How does a small protein hold on to a site that offers both bare backbone and a partly greasy, partly acidic helix? Strands need hydrogen-bond partners at the right spacing, while such a helix calls for side chains of suitable shape and charge. That was the problem posed by our target, a META domain-containing protein from Micrococcales.

Here is the target: MHRRRSLLVIPATLSIGLASCASPAEPDWDTAQAQADAFIETAATSESSLGAGTWRATQSEEVPFDGVTLSYPAEARIEGISVACFGGGEASFGAMVRAESSWSGIDPFTLTCDSQPRTVPLAAPLEQISAIRLSGGVEDSAGAVIAAAVTGATE

And here is the starting minibinder, 63 residues long: GVRVRVESNRLRLELDLEPGETVRVYQRVRGEELEHEVESSNSEPATTRVIVPAATEVLRIER

Predicted structure:
């Protein structure tokens, strides 16, 4: 199911859509994956690492988007999430966390797939987390590789 | 396939998963058996790579 959050509709200039270039070619998957691997390798050296992973983000007909879920049986306090996207174009990133028996999510936000790390805005540490689903997809490109890293402490 | 590499302080997983497939990794941490779950929600079969803090021992992996 396609989410129709108004935040995805930035420009009201419909006529500009006719001037859009063709969809970009597929990324260099090997290069993008190697860059993503280096990102999670570096992130995993932190003593506060709660895990990190990469996935290929492609156009998806279904929700949730492509991604990875990490589970914490002893529960965790998540203090930070860092994310980067590789391969060009743009992607949408989101996270959902499970506390007790309920899932709740952070609104998706746009990543430029230019290898720059971004910090996911959290108002406060996420407490008593038993799982985190890291997800992201692309709309206007053939794909990208997304990497994300979770920091905090286990209980 | 599932490929697992145990390094001194971390567990590296390379998982060739079908859409919606879940892999459970069981580790021993301080004498207790703990379960980690890695789930792919990719729309097509894909390799997912994950690095997590390592327990001292990987007991088994289940699909």
């Amino acid at each position: 199911m396609h989410r129709r959050r108004s935040l995805l509709v930035i420009p009201a200039t419909l006529s500009i859509g006719l001037a859009s270039c063709a969809s970009p070619a597929e990324p260099d998957w090997d290069t993008a994956q190697a860059q993503a691997d280096a990102f999670i390798e570096t992130a995993a050296t932190s003593e506060s690492s709660l895990g990190a992973g990469t996935w290929r983000a492609t156009q998806s007909e279904e929700v949730p988007f492509d991604g990875v879920t990490l589970s914490y049986p002893a529960e965790a306090r998540i203090e930070g999430i860092s994310v980067a996207c590789f391969g060009g174009g743009e992607a949408s990133f989101g996270a959902m966390v499970r506390a007790e028996s309920s899932w709740s999510g952070i609104d998706p936000f746009t990543l430029t797939c230019d290898s720059q790390p971004r910090t996911v805005p959290l108002a406060a540490p996420l407490e008593q987390i038993s799982a985190i689903r890291l997800s992201g997809g692309v709309e206007d490109s053939a794909g990208a590789v997304i990497a994300a890293a979770v920091t905090g402490a286990t209980e | 396939g599932v490929r697992v590499r145990v390094e001194s302080n971390r567990l590296r997983l390379e998982l060739d998963l079908e859409p919606g497939e879940t892999v459970r990794v069981y580790q021993r941490v301080r004498g207790e058996e703990l379960e980690h779950e890695v789930e792919s929600s990719n729309s097509e079969p894909a390799t997912t790579r994950v690095i997590v803090p390592a327990a001292t021992e990987v007991l088994r992996i289940e699909r």

Nothing was assayed; every structure and every effect on binding was a model's prediction.

At the start, the binder's fourth strand and the following loop paired with the target backbone at Ser71, Thr69 and Gly67. Its fifth strand paired with target Ala52 and Thr54. Against the helix, binder Ile51 packed among target Ile40, Glu41 and Ala44, while binder Arg10 and Arg12 formed salt bridges to target Glu41, and binder Arg49 to target Asp37. Each variant was built on the best design so far and compared with it.

The strand edits E33D and T48I in the binder were predicted to leave binding about as it was. Neither acid at position 33 had a steady partner. Isoleucine at 48 settled against target Val68, which threonine had only grazed, but this nonpolar contact brought no clear gain, and the starting design stayed.

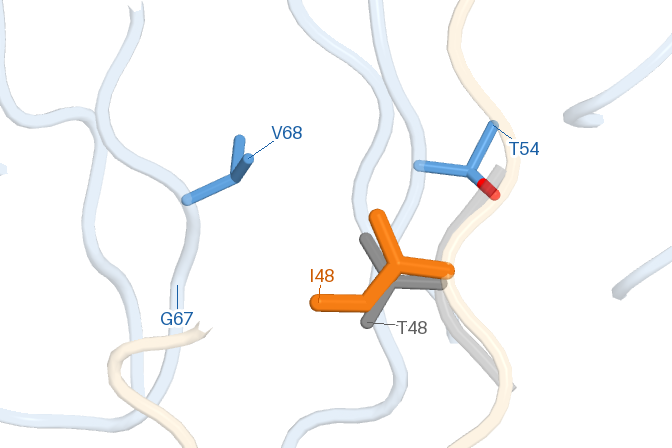
T48I near target Thr54, Gly67 and Val68, with the old side chain gray, the new one orange and target residues blue. Dashes in these pictures mark polar contacts in a single prediction; the text follows the consensus of the predictions, so the two can differ.

Owing to R10I and I51N, the modelled complex weakened. No reliable pose emerged, so we can reason only from what was removed: a charge facing target Glu41 and a hydrocarbon side chain lying on the helix. Either loss could have mattered, and both edits were dropped.

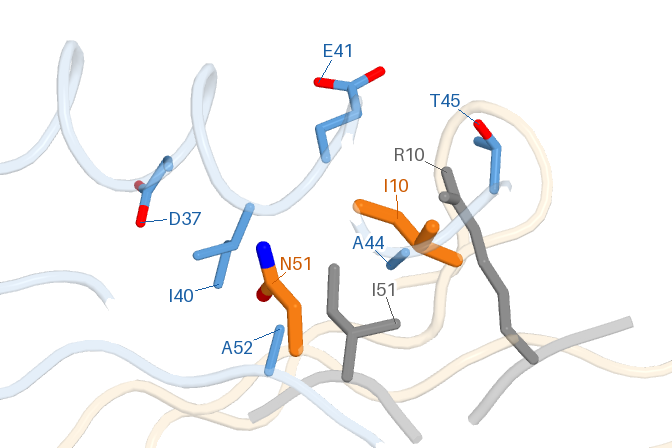
I51N and R10I, with target Asp37, Ile40, Glu41, Ala44, Thr45 and Ala52.

Once R12S and I51V were in the sequence, predicted affinity was lower. Again the binder could not be placed with confidence. Serine could not replace the salt bridge to target Glu41, and valine offered the helix one carbon less, but the two effects could not be separated.

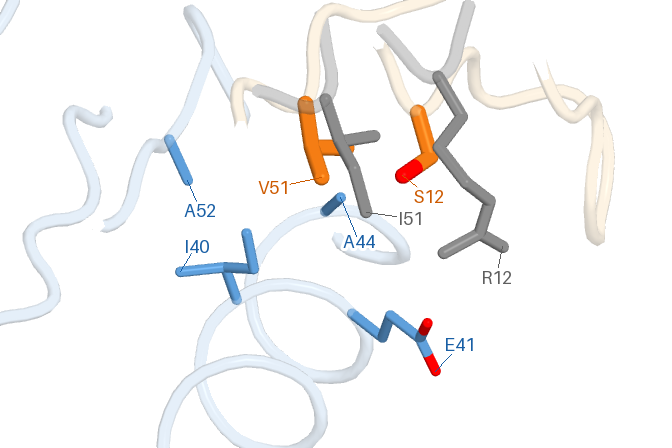
I51V and R12S, with target Ile40, Glu41, Ala44 and Ala52.

The loop edit R30Q in the binder was predicted to strengthen binding. Neither residue held a steady contact with the target, so local contacts did not explain the gain. Elsewhere, binder Val29 came against target Pro73 and binder Leu34 against target Ser71 and Tyr72, suggesting an indirect effect. This became the best design so far.

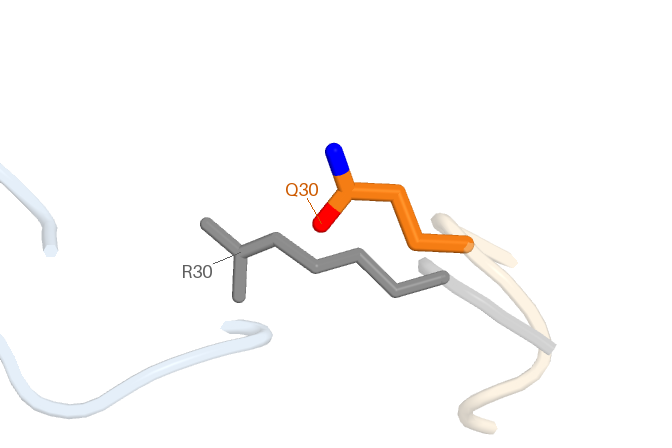
R30Q, with the old binder laid onto the new pose and no target residue near enough to draw.

Owing to L34I, on the fourth strand, the complex was computed to weaken. Leucine had lain across target Ser71, Tyr72 and Pro73, whereas isoleucine kept only the proline, and binder His36 lost its hydrogen bond to target Ser71. The two side chains are isomers, so branching closer to the backbone probably fitted less well. Leucine stayed.

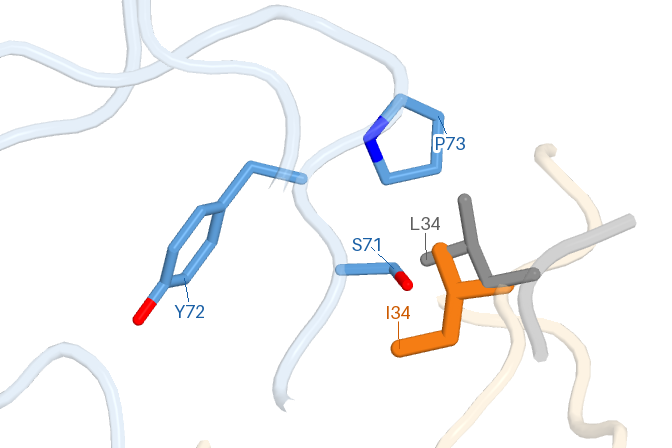
L34I beside target Ser71, Tyr72 and Pro73.

Once H36A and E37V were in that same strand, predicted affinity was higher. Alanine gave up histidine's packing against target Leu70 and Ser71. The backbone at position 37, which in the R30Q design paired with target Thr69, now paired with Ser71, while binder Glu39 and Ser41 took up target Thr69 and Gly67. So the register, meaning which residues face each other across paired strands, had slid. Valine's liking for strands may have helped, though neither edit was tested alone. Both were carried forward.

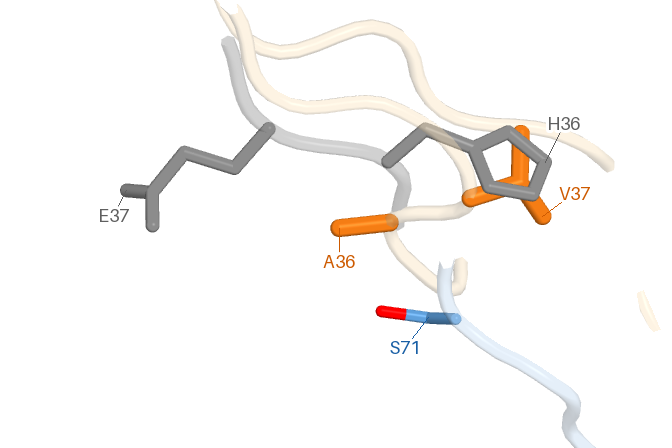
E37V and H36A near target Ser71, with the old binder laid onto the new pose.

The second-strand edits R10D and R12K in the binder were predicted to weaken binding. Lysine preserved the salt bridge to target Glu41, and position 10 made only glancing contact before and after. One plausible cost was bringing a negative aspartate near an acidic helix, although the contacts did not settle this.

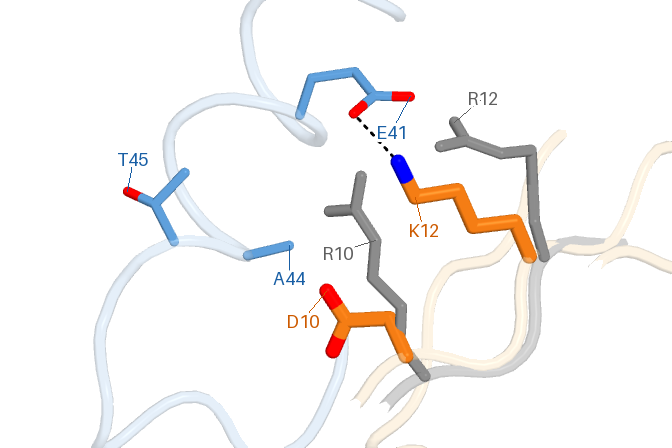
R10D and R12K, with target Glu41, Ala44 and Thr45.

Owing to V37E and S40N, the modelled complex weakened greatly. Binder Val37 had paired with target Ser71, and binder Ser40 had brushed target Gly67 and Val68; afterwards there was no trustworthy pose. Glutamate at 37 had allowed a pose in earlier designs, so I would not blame it alone.

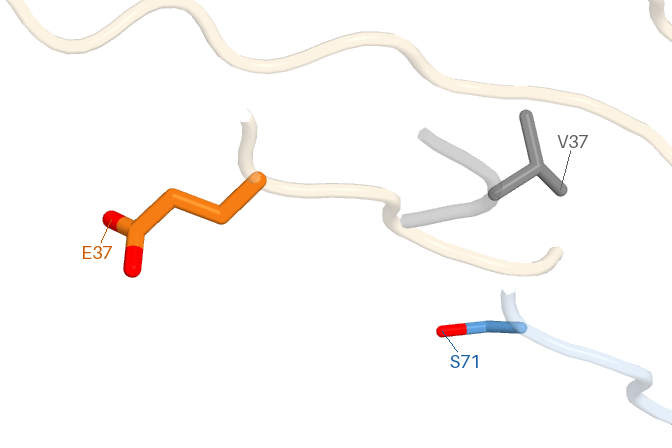
V37E near target Ser71, with the variant laid onto the earlier design's pose.

Once Q27P was in the third strand, affinity was expected to be lower. Glutamine had only skimmed target Pro73, and proline made no lasting contact, yet the pose moved and the fourth strand changed register. Proline lacks a backbone amide hydrogen, so it may have disturbed the binder's own sheet.

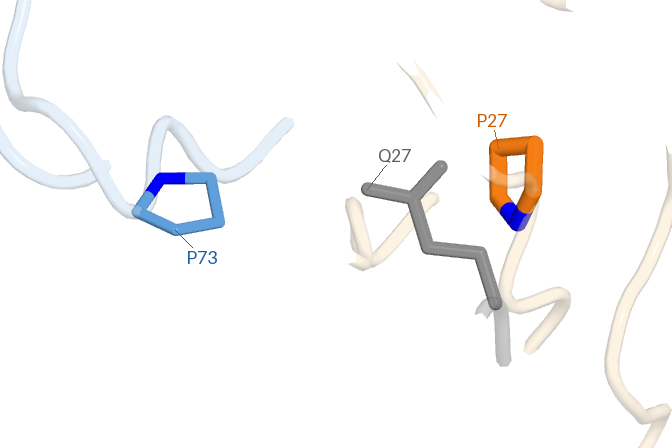
Q27P, with target Pro73.

The strand edit V38L and loop edit S43R in the binder weakened predicted binding. Leucine packed against target Val68, where valine had made little contact. Arginine, however, gave up serine's hydrogen bonds to target Thr58 and Asp66, and the register slid. Either the added bulk or the lost polar contacts could have been responsible.

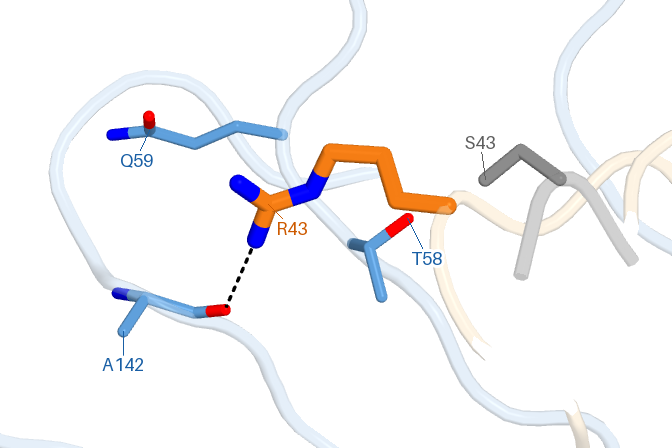
S43R near target Thr58, Gln59 and Ala142, with the old binder laid onto the new pose.

Owing to E39M and I51L, the complex weakened in the model. Leucine kept isoleucine's helix contacts and its backbone bond to target Ala52. The visible change was on the fourth strand, where methionine lost the pairing with target Thr69 and binder Ser41 let go of target Phe65 and Gly67. That hinted at position 39 without clearing the leucine.

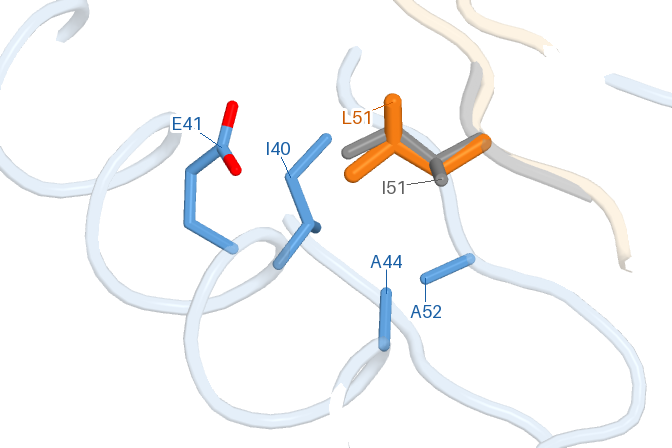
I51L, with target Ile40, Glu41, Ala44 and Ala52.

Once L34A and V38A were in the fourth strand, predicted affinity was far higher. Binder Leu34 had by now lost steady contact, but in a shifted pose Ala34 and nearby Glu32 both rested on target Pro73. Binder Ala38 merely grazed target Gly67. The binder's Glu35, Val37 and Glu39 now paired with target Ser71, Thr69 and Gly67, respectively. Smaller side chains may have let the strands settle together, since a similar register had appeared with Q27P without benefit. This variant, with both alanines, became the best design so far.

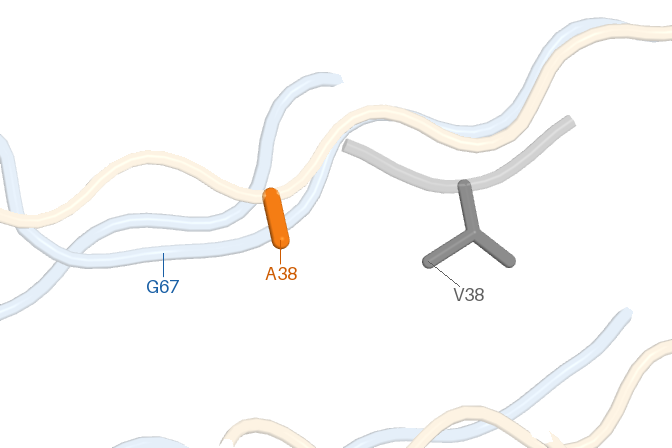
V38A near target Gly67, with the old binder laid onto the new pose.

The neighbouring edits A34R and E35P in the binder were predicted to weaken binding sharply. Arginine still lay against target Pro73, but position 35 lost its backbone bonds to target Ser71, and the strand slipped back to its previous register. Proline's inability to donate a backbone hydrogen bond was a likely cause, though it was not isolated.

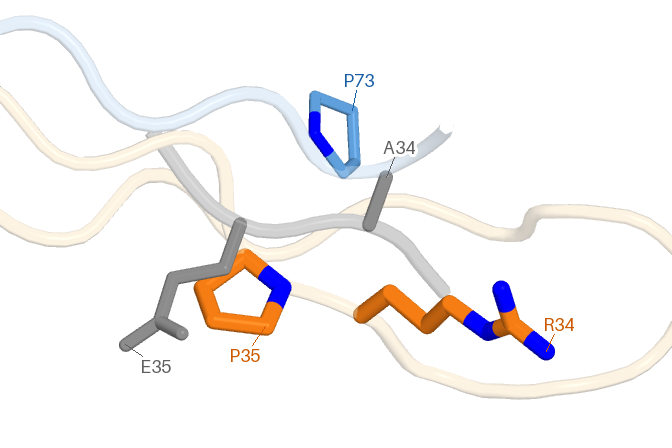
E35P and A34R near target Pro73, with the old binder laid onto the new pose.

Owing to T48N, on the fifth strand, the computed complex weakened. Where threonine had hardly touched, asparagine packed against target Trp55 and hydrogen-bonded to the backbone of target Arg56. But the pose shifted, and binder Glu32, Ala34 and Glu35 lost their hold on target Pro73 and Ser71. The local gain apparently cost more elsewhere.

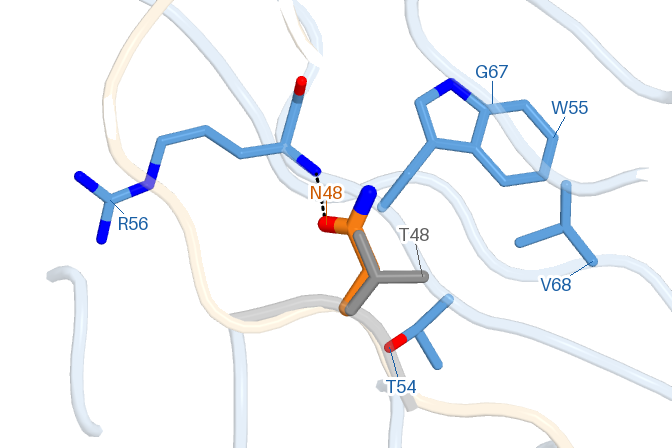
T48N, with target Thr54, Trp55, Arg56, Gly67 and Val68.

Once I51W was in the sequence, predicted affinity was far lower. Tryptophan still met the helix and paired with target Ala52, but the binder moved, losing the salt bridge from its Arg10 to target Glu41 and packing against target Pro73. The large ring probably could not fit without displacing the rest of the interface.

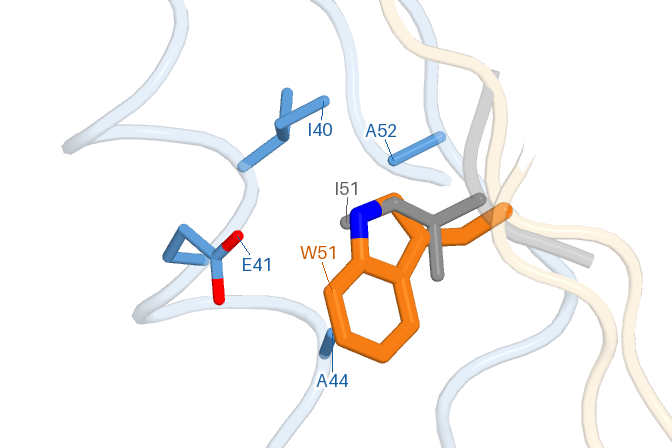
I51W, with target Ile40, Glu41, Ala44 and Ala52.

The fourth-strand edits E35N and A38W in the binder greatly weakened predicted binding. Tryptophan reached target Val68 and Leu70, but position 35 left target Ser71 and the register slipped back. Asparagine can make the same backbone bonds as glutamate, so I suspect the bulk at 38, though the pair could not prove it.

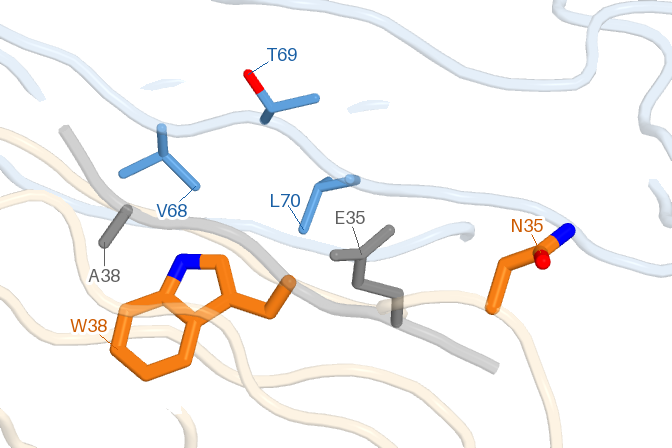
A38W and E35N near target Val68, Thr69 and Leu70, with the old binder laid onto the new pose.

The best design overall therefore carried R30Q, L34A, H36A, E37V and V38A. It was predicted to bind far better than the start, with a confidently modelled interface.

Here is its sequence: GVRVRVESNRLRLELDLEPGETVRVYQRVQGEEAEAVAESSNSEPATTRVIVPAATEVLRIER

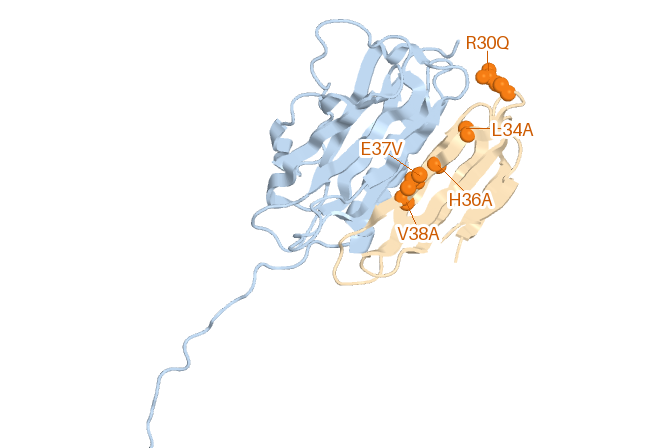
The whole final complex, with the target pale blue, the binder pale orange and side chains that differ from the start as orange spheres.

So what does this target want? The predictions favored backbone pairing on two fronts: binder Glu35, Val37 and Glu39 with target Ser71, Thr69 and Gly67, and binder Arg49 and Ile51 with target Thr54 and Ala52. They favored a trim fourth strand, with alanines at 34, 36 and 38 and valine at 37, although these arrived in pairs, and glutamine over arginine at binder position 30. At the helix, the preferred design set isoleucine at 51 against target Ile40 and Ala44, with arginines at 10 and 12 facing target Glu41 and at 49 facing target Asp37. Its small polar Ser41 and Asn42 hydrogen-bonded to target Asp66 and Thr58.

The predictions argued against tryptophan at binder position 51 and asparagine at 48, against proline in the strands and, less certainly, against bulk at 38 or an acid at 10. Above all, they discouraged winning one new side-chain contact at the expense of the pairing around it.